The starting design was an antibody Fv, modelled against strands and loops of a nucleotidyltransferase from Actinomycetota, or possibly one domain of it.

Target sequence: MNAPRPALVEQGFDGAPRVVNRQLVAVVREEWRVVDRWWTEEPVDRRYFDVVLESGQNVCVYRDQEASSWFTQNA

Starting design: VH: QVQLVQSGAEVKKPGASVKVSCKAFGYTFTDYSMHWVRQAPGQGLEWVGWINPKSGRTNYAQKFQGRVTMTRDTSISTAYMELSRLRSDDTAVYYCARSDITFNPFDIWGQGTMVTVSS VL: DIQMTQSPSSVSASVGDRVTIACRASESVYIYLNWYQQRPGKAPQLLIYAANKLQSGVPSRFSGSGSGTDFTLTINSLQPEDFATYYCQQTFKQTVTFGGGTKLEIK

Here is the predicted structure of the unmutated complex.
Amino acid sequence: MNAPRPALVEQGFDGAPRVVNRQLVAVVREEWRVVDRWWTEEPVDRRYFDVVLESGQNVCVYRDQEASSWFTQNA
Amino acid sequence: QVQLVQSGAEVKKPGASVKVSCKAFGYTFTDYSMHWVRQAPGQGLEWVGWINPKSGRTNYAQKFQGRVTMTRDTSISTAYMELSRLRSDDTAVYYCARSDITFNPFDIWGQGTMVTVSS
Amino acid sequence: DIQMTQSPSSVSASVGDRVTIACRASESVYIYLNWYQQRPGKAPQLLIYAANKLQSGVPSRFSGSGSGTDFTLTINSLQPEDFATYYCQQTFKQTVTFGGGTKLEIK
């Protein structure tokens, strides 16, 4: 299991990542949303993107909707 | 054949609202984004906003925030743009256009709907 | 919003000429730059996407180049049907913006 790491992300009009840690996103392969623990004081609401960076690296990127911050996770 | 077919021309008075429809044919409606772009007579292209047909999420150009509502009905593959509190400078051809998720080119456009706002 | 500046605003050229149209973004849009052709009375049509990729069905006399802030559309061996207005467009930022257009007139 890979711990998420904070990421610098520039996003477009659709909320999709354009640049992740200064690398251009070449392909957005998939997008999904995870909603969990909505009954607690620490709910999870994240939008995930499975992307291929210009380096060819596959990266999972998500935005924490509550904190408005971005993270990467290795596939 | 992939195409977008829009509703017919509209003539409105200032203060009214208009709702333009855009029906998709020949592709999976929820797989592509939908945009609205307008063009005043003799002028350039102006982006009005975007809707994700799958989720219903929207994003509007600041100029139209508070006056535009974009919706869709996935059961009939149709997107809608409603513009309220019309002014004479809203007179334009309104286009719908789809875009792909990567680089977002607008590869298919509707034929345009002329909206004329006059007193 | 990113401002997209096209030049020239209009150009006259002869059939067979090479024509170049410039587009400058007020800040980097990387390669999120598309080009459209609009013939009078018609909807725009996509020509070039991702700065330099030719859309399917578009003649090979059209080409795009550039990245970042400076982009160029080139039409080699201009044809009569190329009489139109051309627009650049950025899709990088949280709003979509178009250039002001370049009207191409055939002498």

With each chain numbered sequentially, target Phe13 sat among heavy-chain His35, Trp47, Trp50 and Asn104 and light-chain Val96. Light-chain loops covered target Arg18, Val19 and Leu24, while heavy-chain Arg57 lay near target Arg47. All structures and outcomes here were computed rather than measured, by predicting each complex and scoring its interface. Each step altered the best design so far, called the parent.

Heavy-chain Asn59Gln with light-chain Phe92Tyr scored far below the parent. Asn59 had hydrogen-bonded to the backbone of target Phe13, and Phe92 had rested against target Glu10, Arg18 and Val19. A longer amide or an added hydroxyl may have fitted badly, but the variant could not be placed reliably, and neither substitution could be blamed alone.

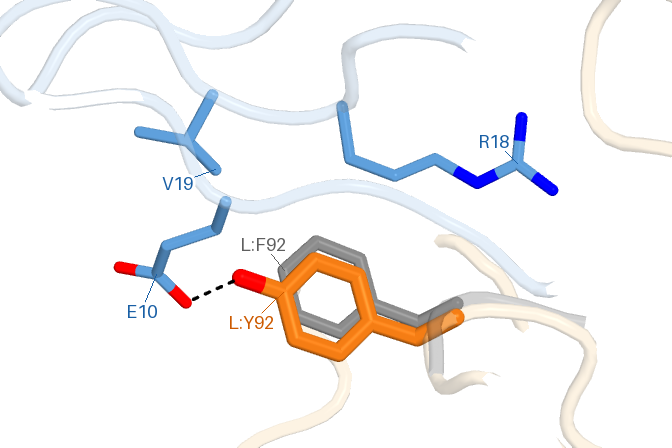
Light-chain Phe92Tyr is shown with the old side chain in gray, the new in orange, and target Glu10, Arg18 and Val19 in blue. Throughout, dashed lines are the polar contacts of just the one model drawn; the text counts only contacts that most of the models share.

With heavy-chain Phe103Met and light-chain Thr91Ala, predicted affinity fell. Phe103 had only grazed target Ala26, and Thr91 had bonded to target Arg18 through its backbone, as alanine also could. The new complex was uncertain, and the old contacts did not explain the loss.

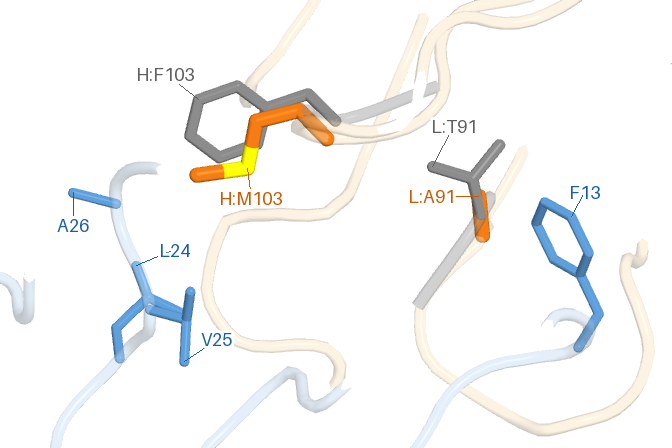
Light-chain Thr91Ala and heavy-chain Phe103Met are shown with target Phe13, Leu24, Val25 and Ala26.

Light-chain Thr91Tyr, made alone, scored below the parent. No dependable binding geometry emerged. One possibility is that the bulky ring disturbed the loop whose backbone had met target Arg18.

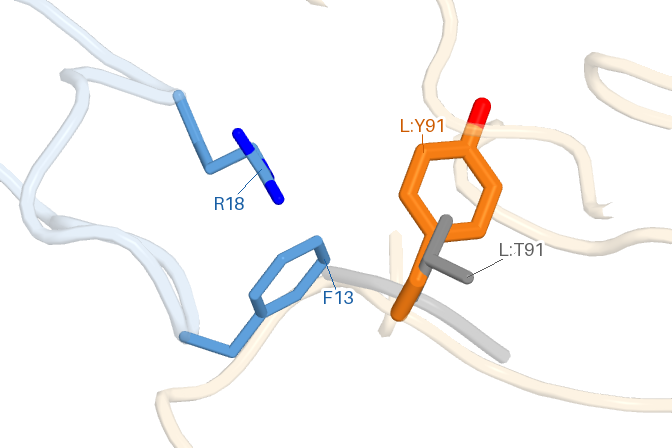
Light-chain Thr91Tyr appears with target Phe13 and Arg18.

Heavy-chain Ile101Val left predicted affinity essentially unchanged. Isoleucine had leaned on target Val28, whereas the shorter valine found no consistent partner. The hydrogen bond from light-chain Tyr32 to the backbone of target Val25 also disappeared, suggesting that neither contact counted for much. The parent was retained.

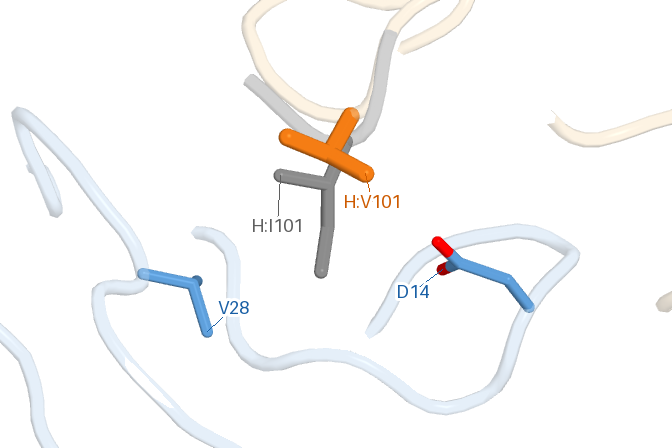
Heavy-chain Ile101Val is drawn with target Asp14 and Val28.

Light-chain Lys93Ile lowered predicted affinity. Lysine had formed a salt bridge with target Glu10 and a backbone-to-backbone hydrogen bond with target Phe13. The variant's placement was doubtful, so the cause remained open, though a greasy, β-branched side chain may have suited this loop poorly.

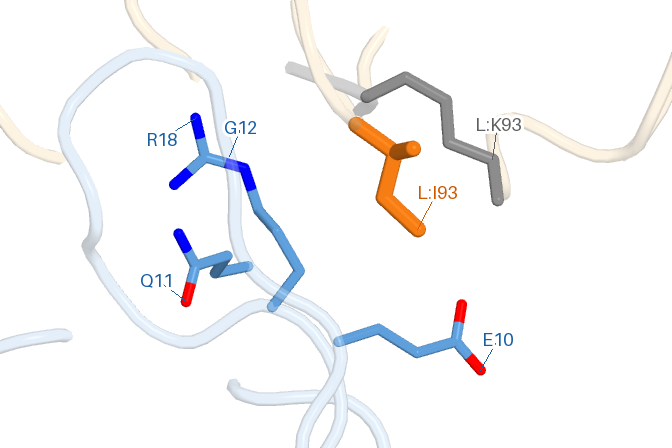
Light-chain Lys93Ile is shown with target Glu10, Gln11, Gly12 and Arg18.

The next step, light-chain Gln94Glu, scored about level with the parent and was not kept. Glutamine had brushed target Gln11, Gly12 and Phe13. Glutamate settled more closely against the first two, without evident benefit.

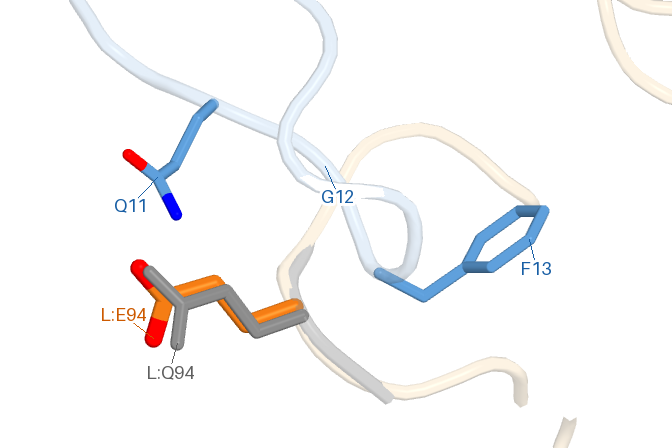
Light-chain Gln94Glu appears with target Gln11, Gly12 and Phe13.

On making light-chain Tyr32Trp, predicted affinity rose, and the variant became the parent. Tryptophan kept tyrosine's packing against target Arg18 and Leu24 but gave up the hydrogen bond to the Val25 backbone. Its broader ring probably covered the leucine and arginine side chains better. Elsewhere, heavy-chain Ile101 gained contact with target Ala16.

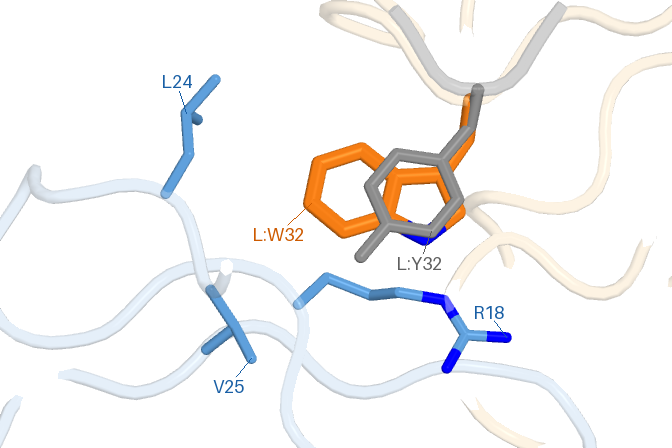
Light-chain Tyr32Trp is drawn with target Arg18, Leu24 and Val25.

Heavy-chain Asn59Asp scored far below this parent. The hydrogen bond to the backbone of target Phe13 gave way to a glancing contact, and heavy-chain Trp47 lost its packing on the same residue. Aspartate matches asparagine in size but is charged and has no side-chain donor, so the amide was probably needed to secure this target loop.

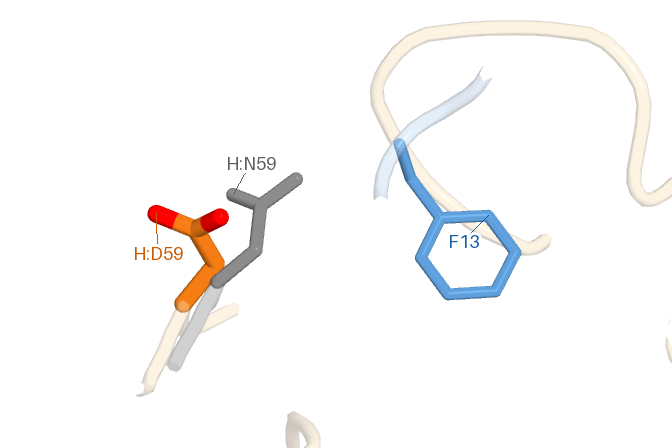
Heavy-chain Asn59Asp is shown with target Phe13.

Pairing heavy-chain Ser33Gly with light-chain Trp32Phe brought a fall in predicted affinity. Neither serine nor glycine engaged the target consistently, and phenylalanine still lay against target Arg18 and Leu24. The smaller ring may have buried less surface, or glycine may have loosened its loop; the step did not separate the two.

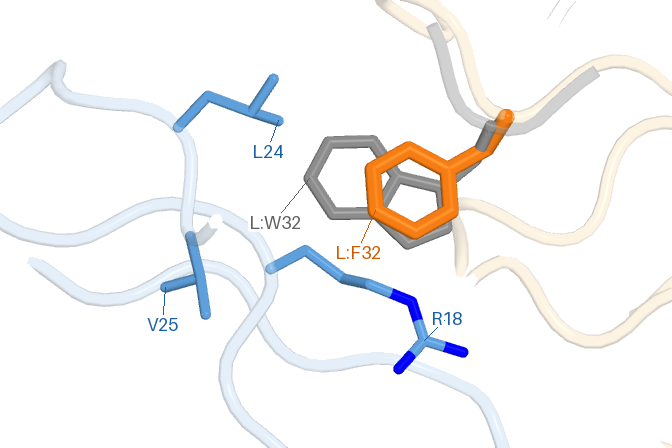
Light-chain Trp32Phe appears with target Arg18, Leu24 and Val25.

With heavy-chain His35Trp, predicted affinity fell steeply. Tryptophan touched target Phe13 as histidine had, but Phe13 lost its contact with heavy-chain Trp47 and its backbone hydrogen bonds to heavy-chain Asn59 and light-chain Lys93. The larger ring seemingly unseated it. New heavy-chain contacts did not compensate: Ser33 met Phe13, while Asn52 formed a hydrogen bond and Arg57 a salt bridge with target Asp14.

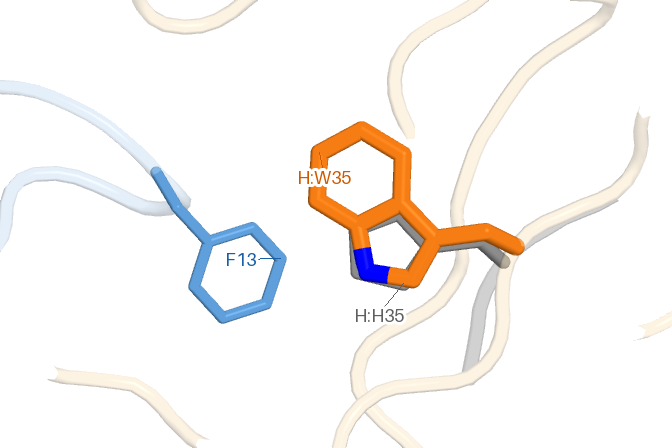
Heavy-chain His35Trp is drawn with target Phe13.

Heavy-chain Arg57Trp scored above the parent and replaced it. In the parent, arginine had hydrogen-bonded to the backbone of target Asp14 but held its positive charge close to target Arg47. Tryptophan instead lay against target Arg33 and Arg47, and heavy-chain Asn52 gained a hydrogen bond to target Glu31. Relief of repulsion plausibly helped, as did the tendency of aromatic faces to associate with arginine.

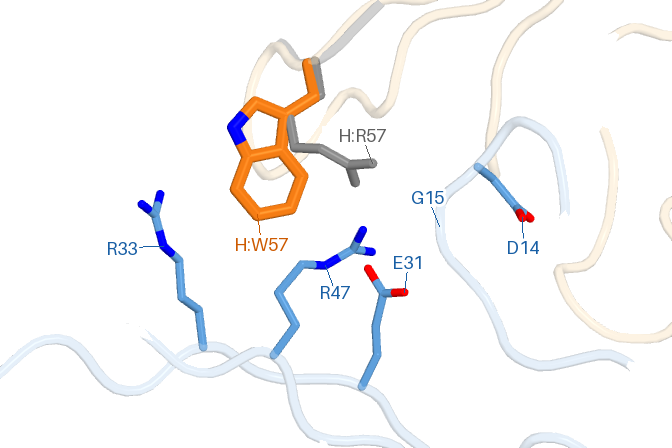
Heavy-chain Arg57Trp is shown with target Asp14, Gly15, Glu31, Arg33 and Arg47.

Heavy-chain Trp57Glu with light-chain Lys93Gly raised predicted affinity, and both were carried forward. Glutamate exchanged tryptophan's packing for a salt bridge with target Arg47. Glycine preserved the backbone hydrogen bond with target Phe13, which was all that Lys93 still made, its bridge to target Glu10 being already absent in the parent. Charge pairing was a plausible source of the gain, but neither substitution was tested alone.

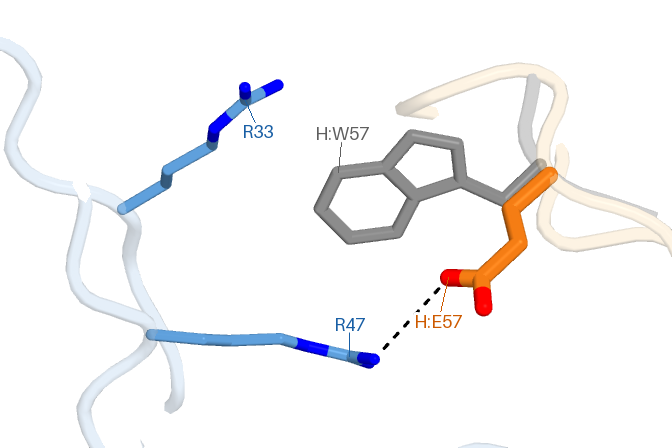
Heavy-chain Trp57Glu appears with target Arg33 and Arg47.

Light-chain Phe92Ser/Thr95Val scored below the new parent. Phe92 had covered target Glu10, Arg18 and Val19 and bonded to Arg18 through its backbone, whereas serine only skimmed Gln11, Gly12 and Arg18. Light-chain Tyr30 gained packing against Glu10, and position 95 stayed at the margin of target Phe13. Loss of the aromatic ring seemed the likelier cause, although it was not isolated.

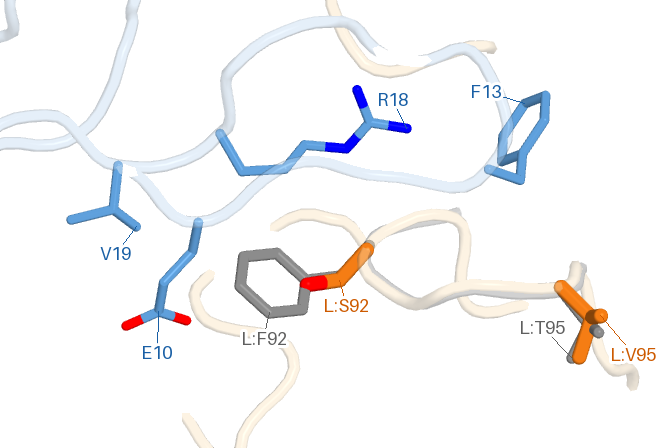
Light-chain Phe92Ser/Thr95Val is drawn with target Glu10, Phe13, Arg18 and Val19.

After light-chain Trp32Tyr, predicted affinity fell. Tyrosine kept the contacts with target Arg18 and Leu24 and restored the hydrogen bond to the Val25 backbone. Tryptophan had thus scored above tyrosine in two backgrounds, suggesting that ring area mattered more here than that bond.

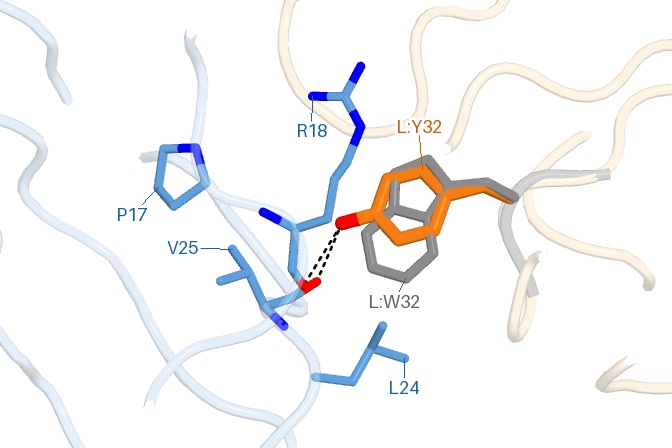
Light-chain Trp32Tyr is shown with target Pro17, Arg18, Leu24 and Val25.

Heavy-chain Glu57Ile with light-chain Thr91Asp scored far below the parent. Isoleucine forfeited the salt bridge to target Arg47 and made no lasting contact, while aspartate kept the backbone bond to target Arg18. The third heavy-chain loop also lost contacts present in the parent: Ile101 and Phe103 left target Ala16 and Ala26, and Asn104 no longer bonded to target Asp14. The missing ion pair, the new charge at position 91, or both could have been responsible.

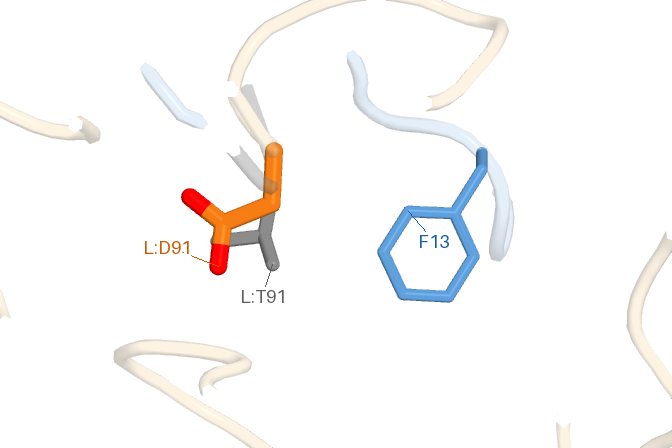
Light-chain Thr91Asp appears with target Phe13.

The best design overall carried heavy-chain Arg57Glu and light-chain Tyr32Trp/Lys93Gly. It scored far above the starting design, and its interface was predicted with confidence.

Final design: VH: QVQLVQSGAEVKKPGASVKVSCKAFGYTFTDYSMHWVRQAPGQGLEWVGWINPKSGETNYAQKFQGRVTMTRDTSISTAYMELSRLRSDDTAVYYCARSDITFNPFDIWGQGTMVTVSS VL: DIQMTQSPSSVSASVGDRVTIACRASESVYIWLNWYQQRPGKAPQLLIYAANKLQSGVPSRFSGSGSGTDFTLTINSLQPEDFATYYCQQTFGQTVTFGGGTKLEIK

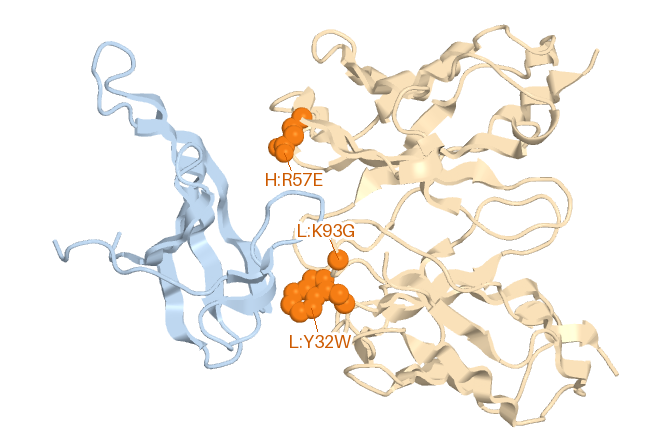
The whole final complex is shown with the target in pale blue, the binder in pale orange, and side chains that differ from the start as orange spheres.

For this target, the predictions favored a close-fitting pocket around Phe13, lined by heavy-chain His35, Trp50 and Asn104 and light-chain Val96. The Phe13 backbone was held by the amide of heavy-chain Asn59 and the backbone of light-chain residue 93, where glycine sufficed. Over target Arg18, Val19 and Leu24 they favored light-chain aromatics, with tryptophan at 32 and, on less direct evidence, phenylalanine at 92. Facing target Arg47, heavy-chain position 57 did better with tryptophan than arginine, and best with glutamate when accompanied by light-chain Gly93.

They disfavored tryptophan's bulk at heavy-chain 35, aspartate at heavy-chain 59, smaller rings at light-chain 32 and isoleucine at light-chain 93. Every variant that replaced light-chain Thr91 also scored below its parent, although only tyrosine was tried there alone.